# Editing a minibinder against a saposin B-type protein

The target was the saposin B-type domain-containing protein from Panagrellus redivivus.

Target sequence: MNAVTVLVFAAFAAVALSDPDPCTGCLENMVDIRAELGNDGKGASVDALLAALKHACEKRYPDKLLECYTASISQAPAVEALLDAGKSDKEICVAAGRCA

Starting binder: SEALREAILRVQIAAALPKVKGKIAGLLKTAGPKDRRTLMEYKAKAEEIENGSPEPLQEQLYLLEFIDEQLDKMDARMKAQ

The predicted pose of the binder on its target:
């Protein structure tokens, strides 16, 4: 992992560490994200997904909003790909490093 | 083409930067301590983008648009007080 990739993960990990239960938070975020996007989140435009991720950041990480949204922007393509593939919320949250 | 897309993104970022920086500077004149901390965070990110961010240009633009939206919300809240 290069220095830029490490910094992105460190910022993401810092946001996750401020949440005492990041797995439950991620699972609840995915419920909210799918509800906002419709169609289980499949086929969402990048703009729609970013809006849903922003709203999840505002709900769960209001004191770290810039950090949360910065991570969301970088991860949005991977999240959409997993949604399109029909992955479960648990599978997505494991891939995001929020669940074990 | 990819070159045209990058040129458009660079124009959009160049237009967004002075707008965001101007709003930050204005709000810093009247901000309380919590809002000042937030404004300094946004200022640091905008300056990073201006000075050469390694991130993809599209991500830089999304972040400036987000900051711009947050600055408008802050301005509205401060004017309502």
């Amino acid at each position: 992992m290069n220095a830029v990739t490490v910094l992105v993960f460190a910022a993401f990990a810092a946001v996750a560490l401020s949440d005492p239960d990041p797995c439950t938070g991620c699972l609840e975020n995915m419920v909210d994200i799918r509800a906002e996007l419709g169609n289980d989140g499949k086929g969402a435009s990048v703009d729609a997904l970013l809006a849903a991720l922003k709203h999840a950041c505002e709900k769960r990480y209001p004191d770290k909003l810039l950090e949360c949204y910065t991570a969301s922007i970088s991860q949005a393509p991977a999240v959409e790909a997993l949604l399109d593939a029909g992955k479960s919320d648990k599978e997505i949250c494991v891939a995001a490093g929020r669940c074990a | 083409s990819e070159a045209l897309r990058e040129a458009i993104l660079r124009v959009q970022i160049a237009a967004a930067l002075p707008k965001v920086k101007g709003k930050i500077a204005g709000l810093l004149k009247t901000a309380g301590p919590k809002d000042r901390r937030t404004l300094m965070e946004y200022k640091a990110k905008a300056e990073e983008i201006e000075n050469g961010s390694p991130e993809p240009l599209q991500e830089q633009l999304y972040l400036l648009e987000f900051i711009d939206e947050q600055l408008d919300k802050m301005d509205a809240r401060m004017k309502a007080q």

Nothing here was measured: all structures and effects on binding are a model's predictions.

## Step 1: E41R and E59R

We begin with E to R at binder positions 41 and 59, which made the modelled interaction much weaker. The glutamates had rested against target L66 and I73, respectively; with the arginines, the binder could not be placed reliably. The starting design remained the template, our best design so far.

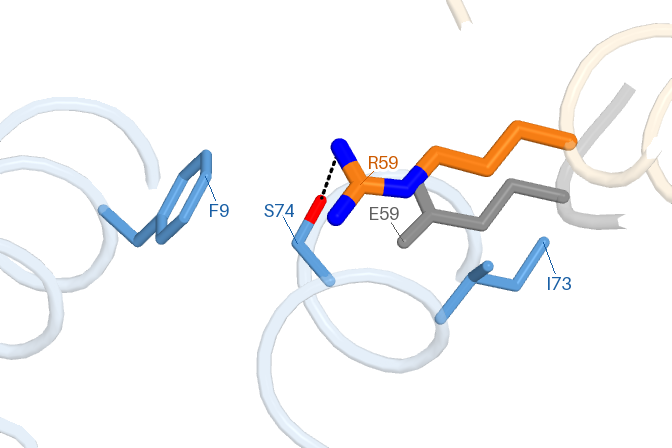
E59R near target F9, I73 and S74, with old side chains gray, new ones orange and target residues blue. These views use one predicted model apiece and draw its polar contacts as dashes; a bond that most other predictions lack is treated as absent in the text.

## Step 2: Y42F and Y62R

Y to F at position 42, with Y to R at position 62, strengthened the modelled interaction. Binder F42 still touched target L66. Binder Y62 had covered target V46, L50 and I73; arginine kept L50 and formed a salt bridge to target D47. Either edit might have helped, and both entered the template.

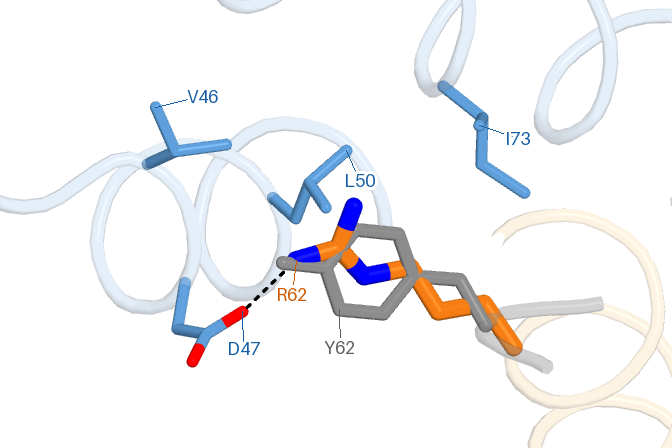
Y62R beside target V46, D47, L50 and I73.

## Step 3: R62S and I67Y

With R to S at position 62 and I to Y at position 67, the modelled interaction became far weaker. No dependable arrangement emerged. Serine was probably too short to reach target D47 and L50, while tyrosine may have crowded target L66, where the isoleucine had sat. Neither edit was kept.

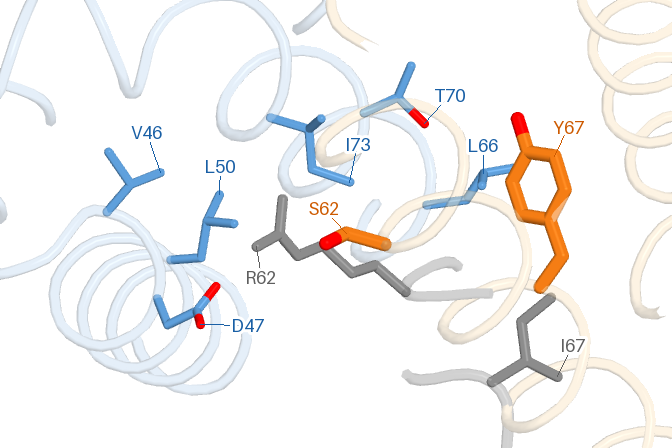
R62S and I67Y with target V46, D47, L50, L66, T70 and I73.

## Step 4: Q60K

Q to K at position 60 left the modelled interaction about the same. Neither side chain made a lasting contact with the target, although elsewhere binder E41 came near the similarly charged target E67. The template stayed as it was.

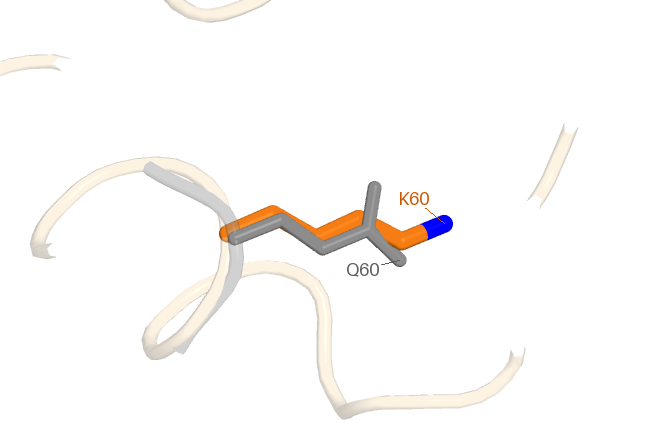
Q60K, with no target residue close enough to draw.

## Step 5: I67P and E69Q

Next came I to P at position 67 and E to Q at position 69, and the modelled interaction weakened sharply. The binder's placement became uncertain. Proline could have distorted its third helix beside target L66, and glutamine lacked the charge for the salt bridge to target K54. The pair was dropped.

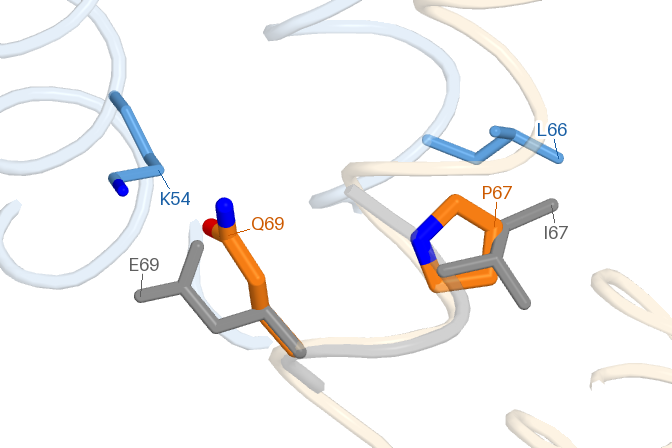
E69Q and I67P, laid onto the earlier pose, near target K54 and L66.

## Step 6: K34V and L63W

K to V at position 34 and L to W at position 63 gave a much weaker modelled interaction. Valine could not replace the lysine's salt bridge to target D63, and tryptophan was perhaps too bulky for the leucine's place against target I73. No convincing complex appeared to distinguish these explanations, and the template stood.

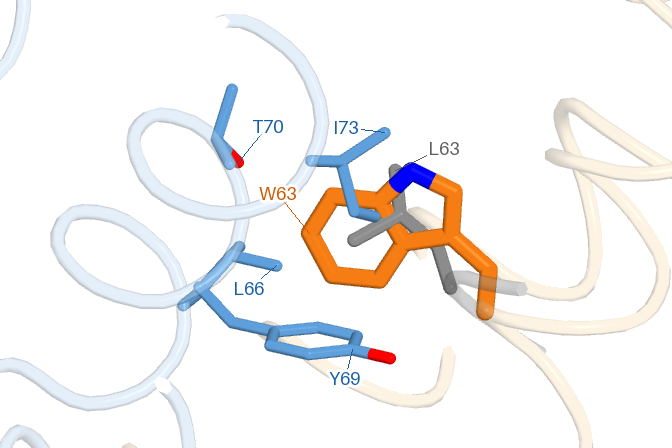
L63W among target L66, Y69, T70 and I73.

## Step 7: E59D

After E to D at position 59, the modelled interaction grew stronger. Notice how little changed: the side chain kept its negative charge, shortened by one carbon and still lay against target I73. The contacts did not explain the gain. D59 joined the template.

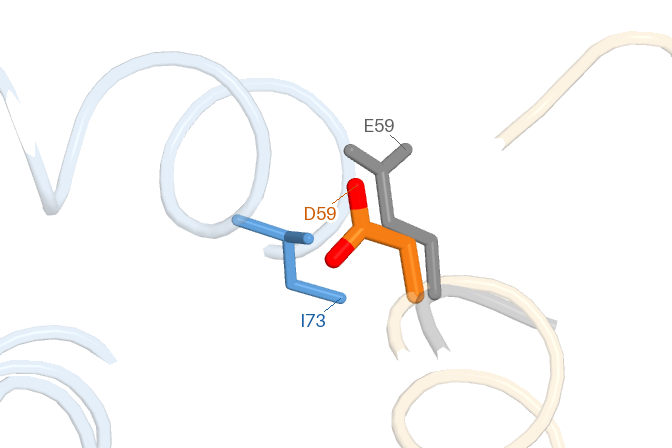
E59D next to target I73.

## Step 8: R62Y and I67Y

R to Y at position 62, together with I to Y at position 67, greatly weakened the modelled interaction. Binder R62 had engaged target D47 and L50, and binder I67 target L66; now the fit was unresolved. Recall that binder Y67 also featured in step 3, which made it a suspect. Both edits were set aside.

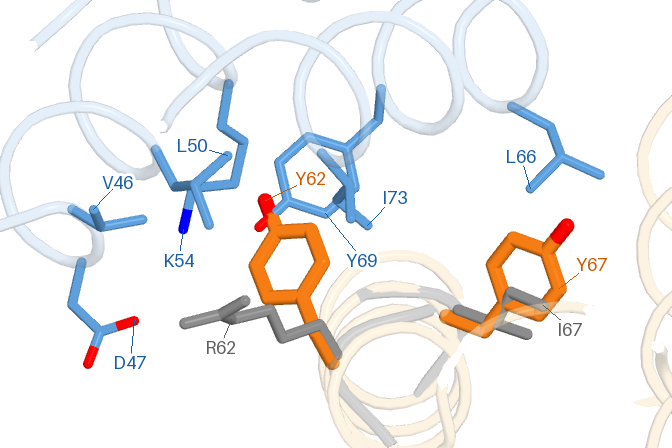
R62Y and I67Y, laid onto the earlier pose, with target V46, D47, L50, K54, L66, Y69 and I73.

## Step 9: Q60K and Q70F

The modelled interaction got stronger with Q to K at position 60 and Q to F at position 70, and this became the template. Binder position 60 still had no regular partner. Binder Q70 had hydrogen-bonded to target E58, whereas phenylalanine lay against both E58 and target L65. Since K60 alone had changed little earlier, the ring's nonpolar contact was the likelier cause.

The neighbours shifted too. Binder F42 reached target L65, and binder L63 traded target T70 for L66 and Y69. Binder F66 left target L65, and binder R62 lost its salt bridge to target D47.

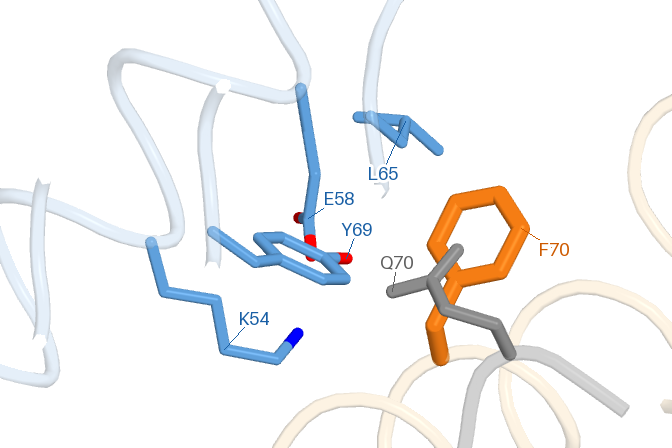
Q70F beside target K54, E58, L65 and Y69.

## Step 10: R37Y and K73I

R to Y at position 37 and K to I at position 73 left the modelled interaction far weaker. The complex had no trustworthy geometry. Binder R37 had only grazed target D63, but binder K73 had formed a salt bridge with target E58, despite lying near the positive target K54. Losing that bridge may have mattered. We move on without either edit.

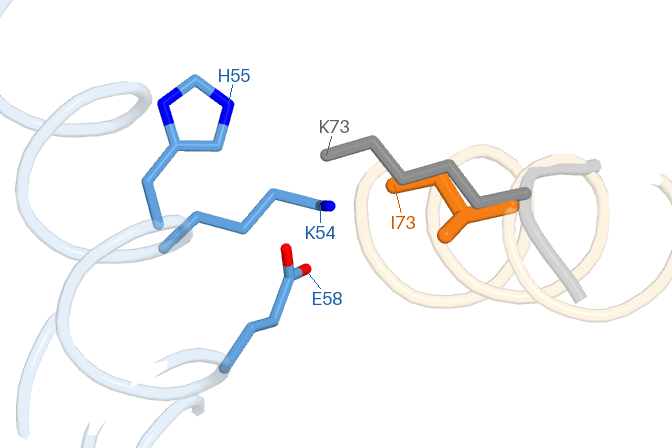
K73I, laid onto the earlier pose, near target K54, H55 and E58.

## Step 11: F42L

A single edit, F to L at position 42, weakened the modelled interaction greatly. The ring had spanned target L65, L66 and Y69, while leucine merely brushed L66. Being hydrophobic was apparently not enough without the ring's reach, and the template kept F42.

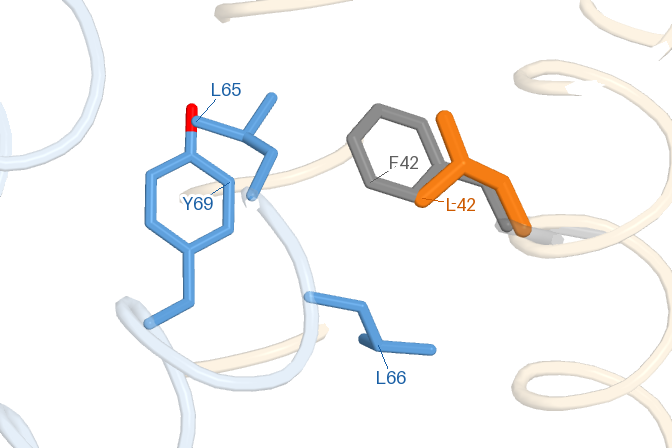
F42L facing target L65, L66 and Y69.

## Step 12: R62A and K73Y

When we come to R to A at position 62 and K to Y at position 73, the modelled interaction was much weaker. The binder found no clear seat. Alanine removed the long chain that had lain along target L50 and I73, and tyrosine removed the charge paired with target E58. Either loss could have been responsible, and the template was retained.

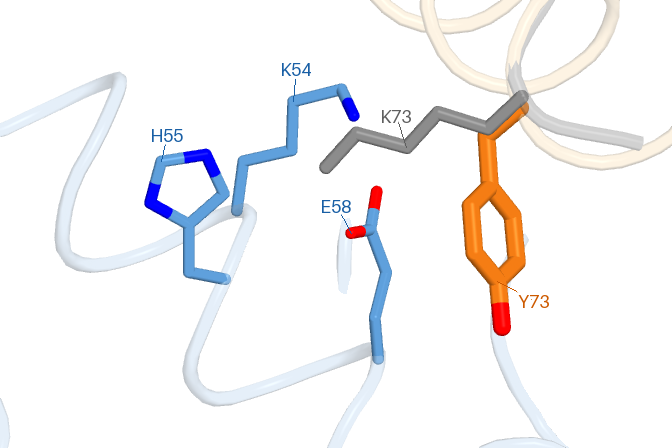
K73Y, laid onto the earlier pose, near target K54, H55 and E58.

## Step 13: F42Y

Restoring the original residue, F to Y at position 42, made the modelled interaction weaker, so F42 stayed. Tyrosine held target L66 but lost L65 and Y69, suggesting that its hydroxyl suited this largely nonpolar patch poorly. Binder L63 also left target L66 and Y69, and binder R62 left target I73. Some contacts returned, including binder F66 with target L65 and L66 and the salt bridge to target D47, but evidently did not compensate.

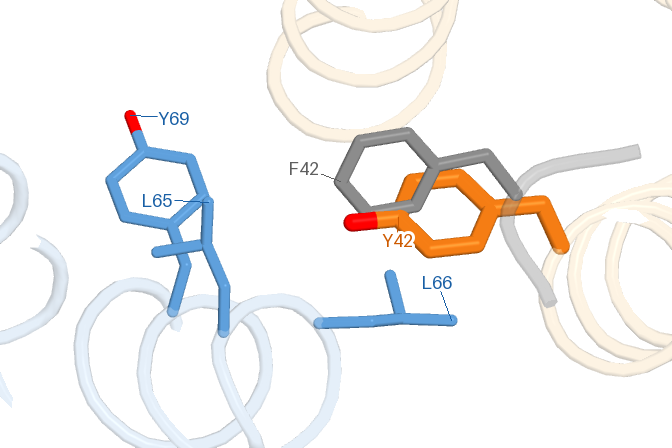
F42Y facing target L65, L66 and Y69.

## Step 14: F42I and E69D

F to I at position 42, paired with E to D at position 69, also produced a weaker modelled interaction. Isoleucine retained only target L66 from the ring's patch. Aspartate preserved the salt bridge to target K54 but sat near the negative target E58, and binder K34 lost its bridge to target D63. The blame could not be divided, and neither edit went forward.

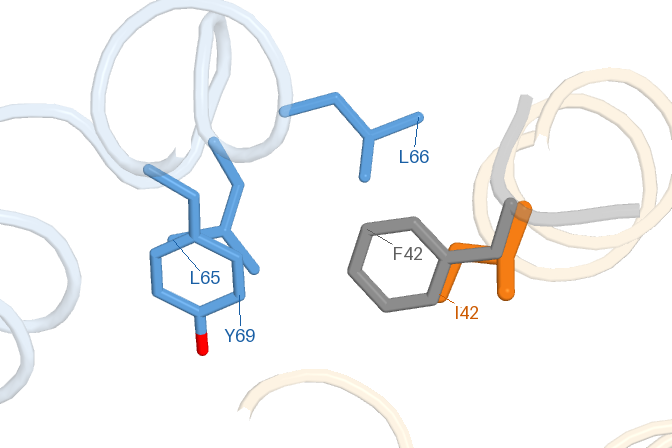
F42I facing target L65, L66 and Y69.

## Step 15: R62Y

On its own, R to Y at position 62 left the modelled interaction essentially unchanged, and the template kept R62. Both side chains lay against target L50 and I73, so size seemed to matter here more than charge. Although the template had changed since, this pointed toward binder Y67 as the problem in step 8.

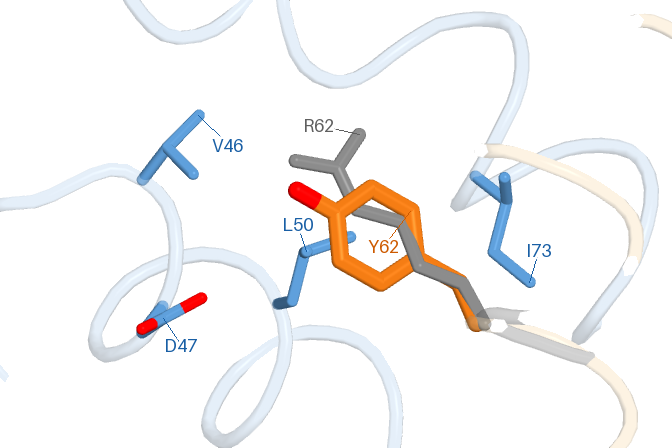
R62Y beside target V46, D47, L50 and I73.

## Step 16: R37Y and E69L

With R to Y at position 37 and E to L at position 69, the modelled interaction turned far weaker. No reliable complex was predicted. Leucine could not form the glutamate's salt bridge to target K54. Binder R37 had only skimmed target D63, but its replacement also appeared in step 10, so it could not be cleared. The template was unchanged.

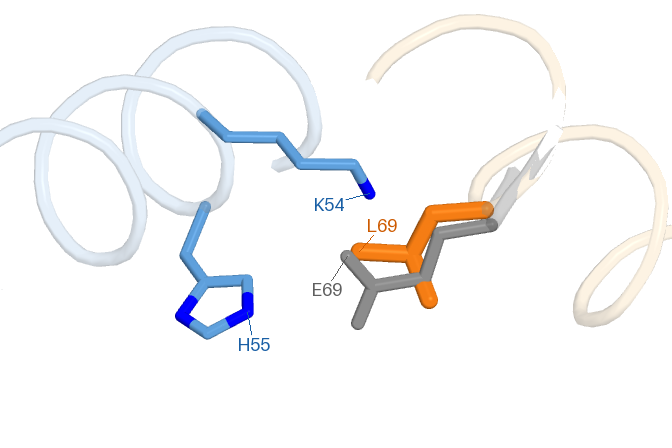
E69L, laid onto the earlier pose, near target K54 and H55.

## The resulting design: Y42F, E59D, Q60K, Y62R and Q70F

The best design was the template from step 9. Its modelled interaction was far stronger than the starting design's, and its interface was predicted with confidence.

Final binder: SEALREAILRVQIAAALPKVKGKIAGLLKTAGPKDRRTLMEFKAKAEEIENGSPEPLQDKLRLLEFIDEFLDKMDARMKAQ

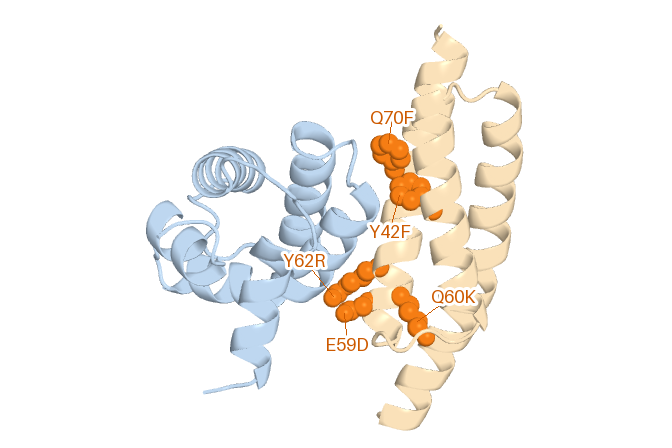
The final complex, with the target pale blue, the binder pale orange and side chains differing from the start as orange spheres.

## What this target wants

So what should we take away? The predictions favored a nonpolar core over target L50, L65, L66, Y69 and I73. The clearest preference was for phenylalanine at binder position 42, over both tyrosine and leucine. Binder L63 and F66 filled out that core, though F66 was never varied, and phenylalanine at position 70 probably extended it. At binder position 62, a large side chain, arginine or tyrosine, served about equally. Position 59 favored aspartate over glutamate, while position 60 seemed indifferent to glutamine or lysine.

Around the core, the predictions favored keeping complementary charges: binder K34 with target D63, binder E69 with target K54, and binder K73 with target E58. Every variant that neutralized one of these had a far weaker modelled interaction, although each carried a second edit.

With that same caveat, the predictions argued against small residues at binder position 62, tryptophan at 63, tyrosine or proline at 67, tyrosine at 37, and arginines at 41 and 59 together.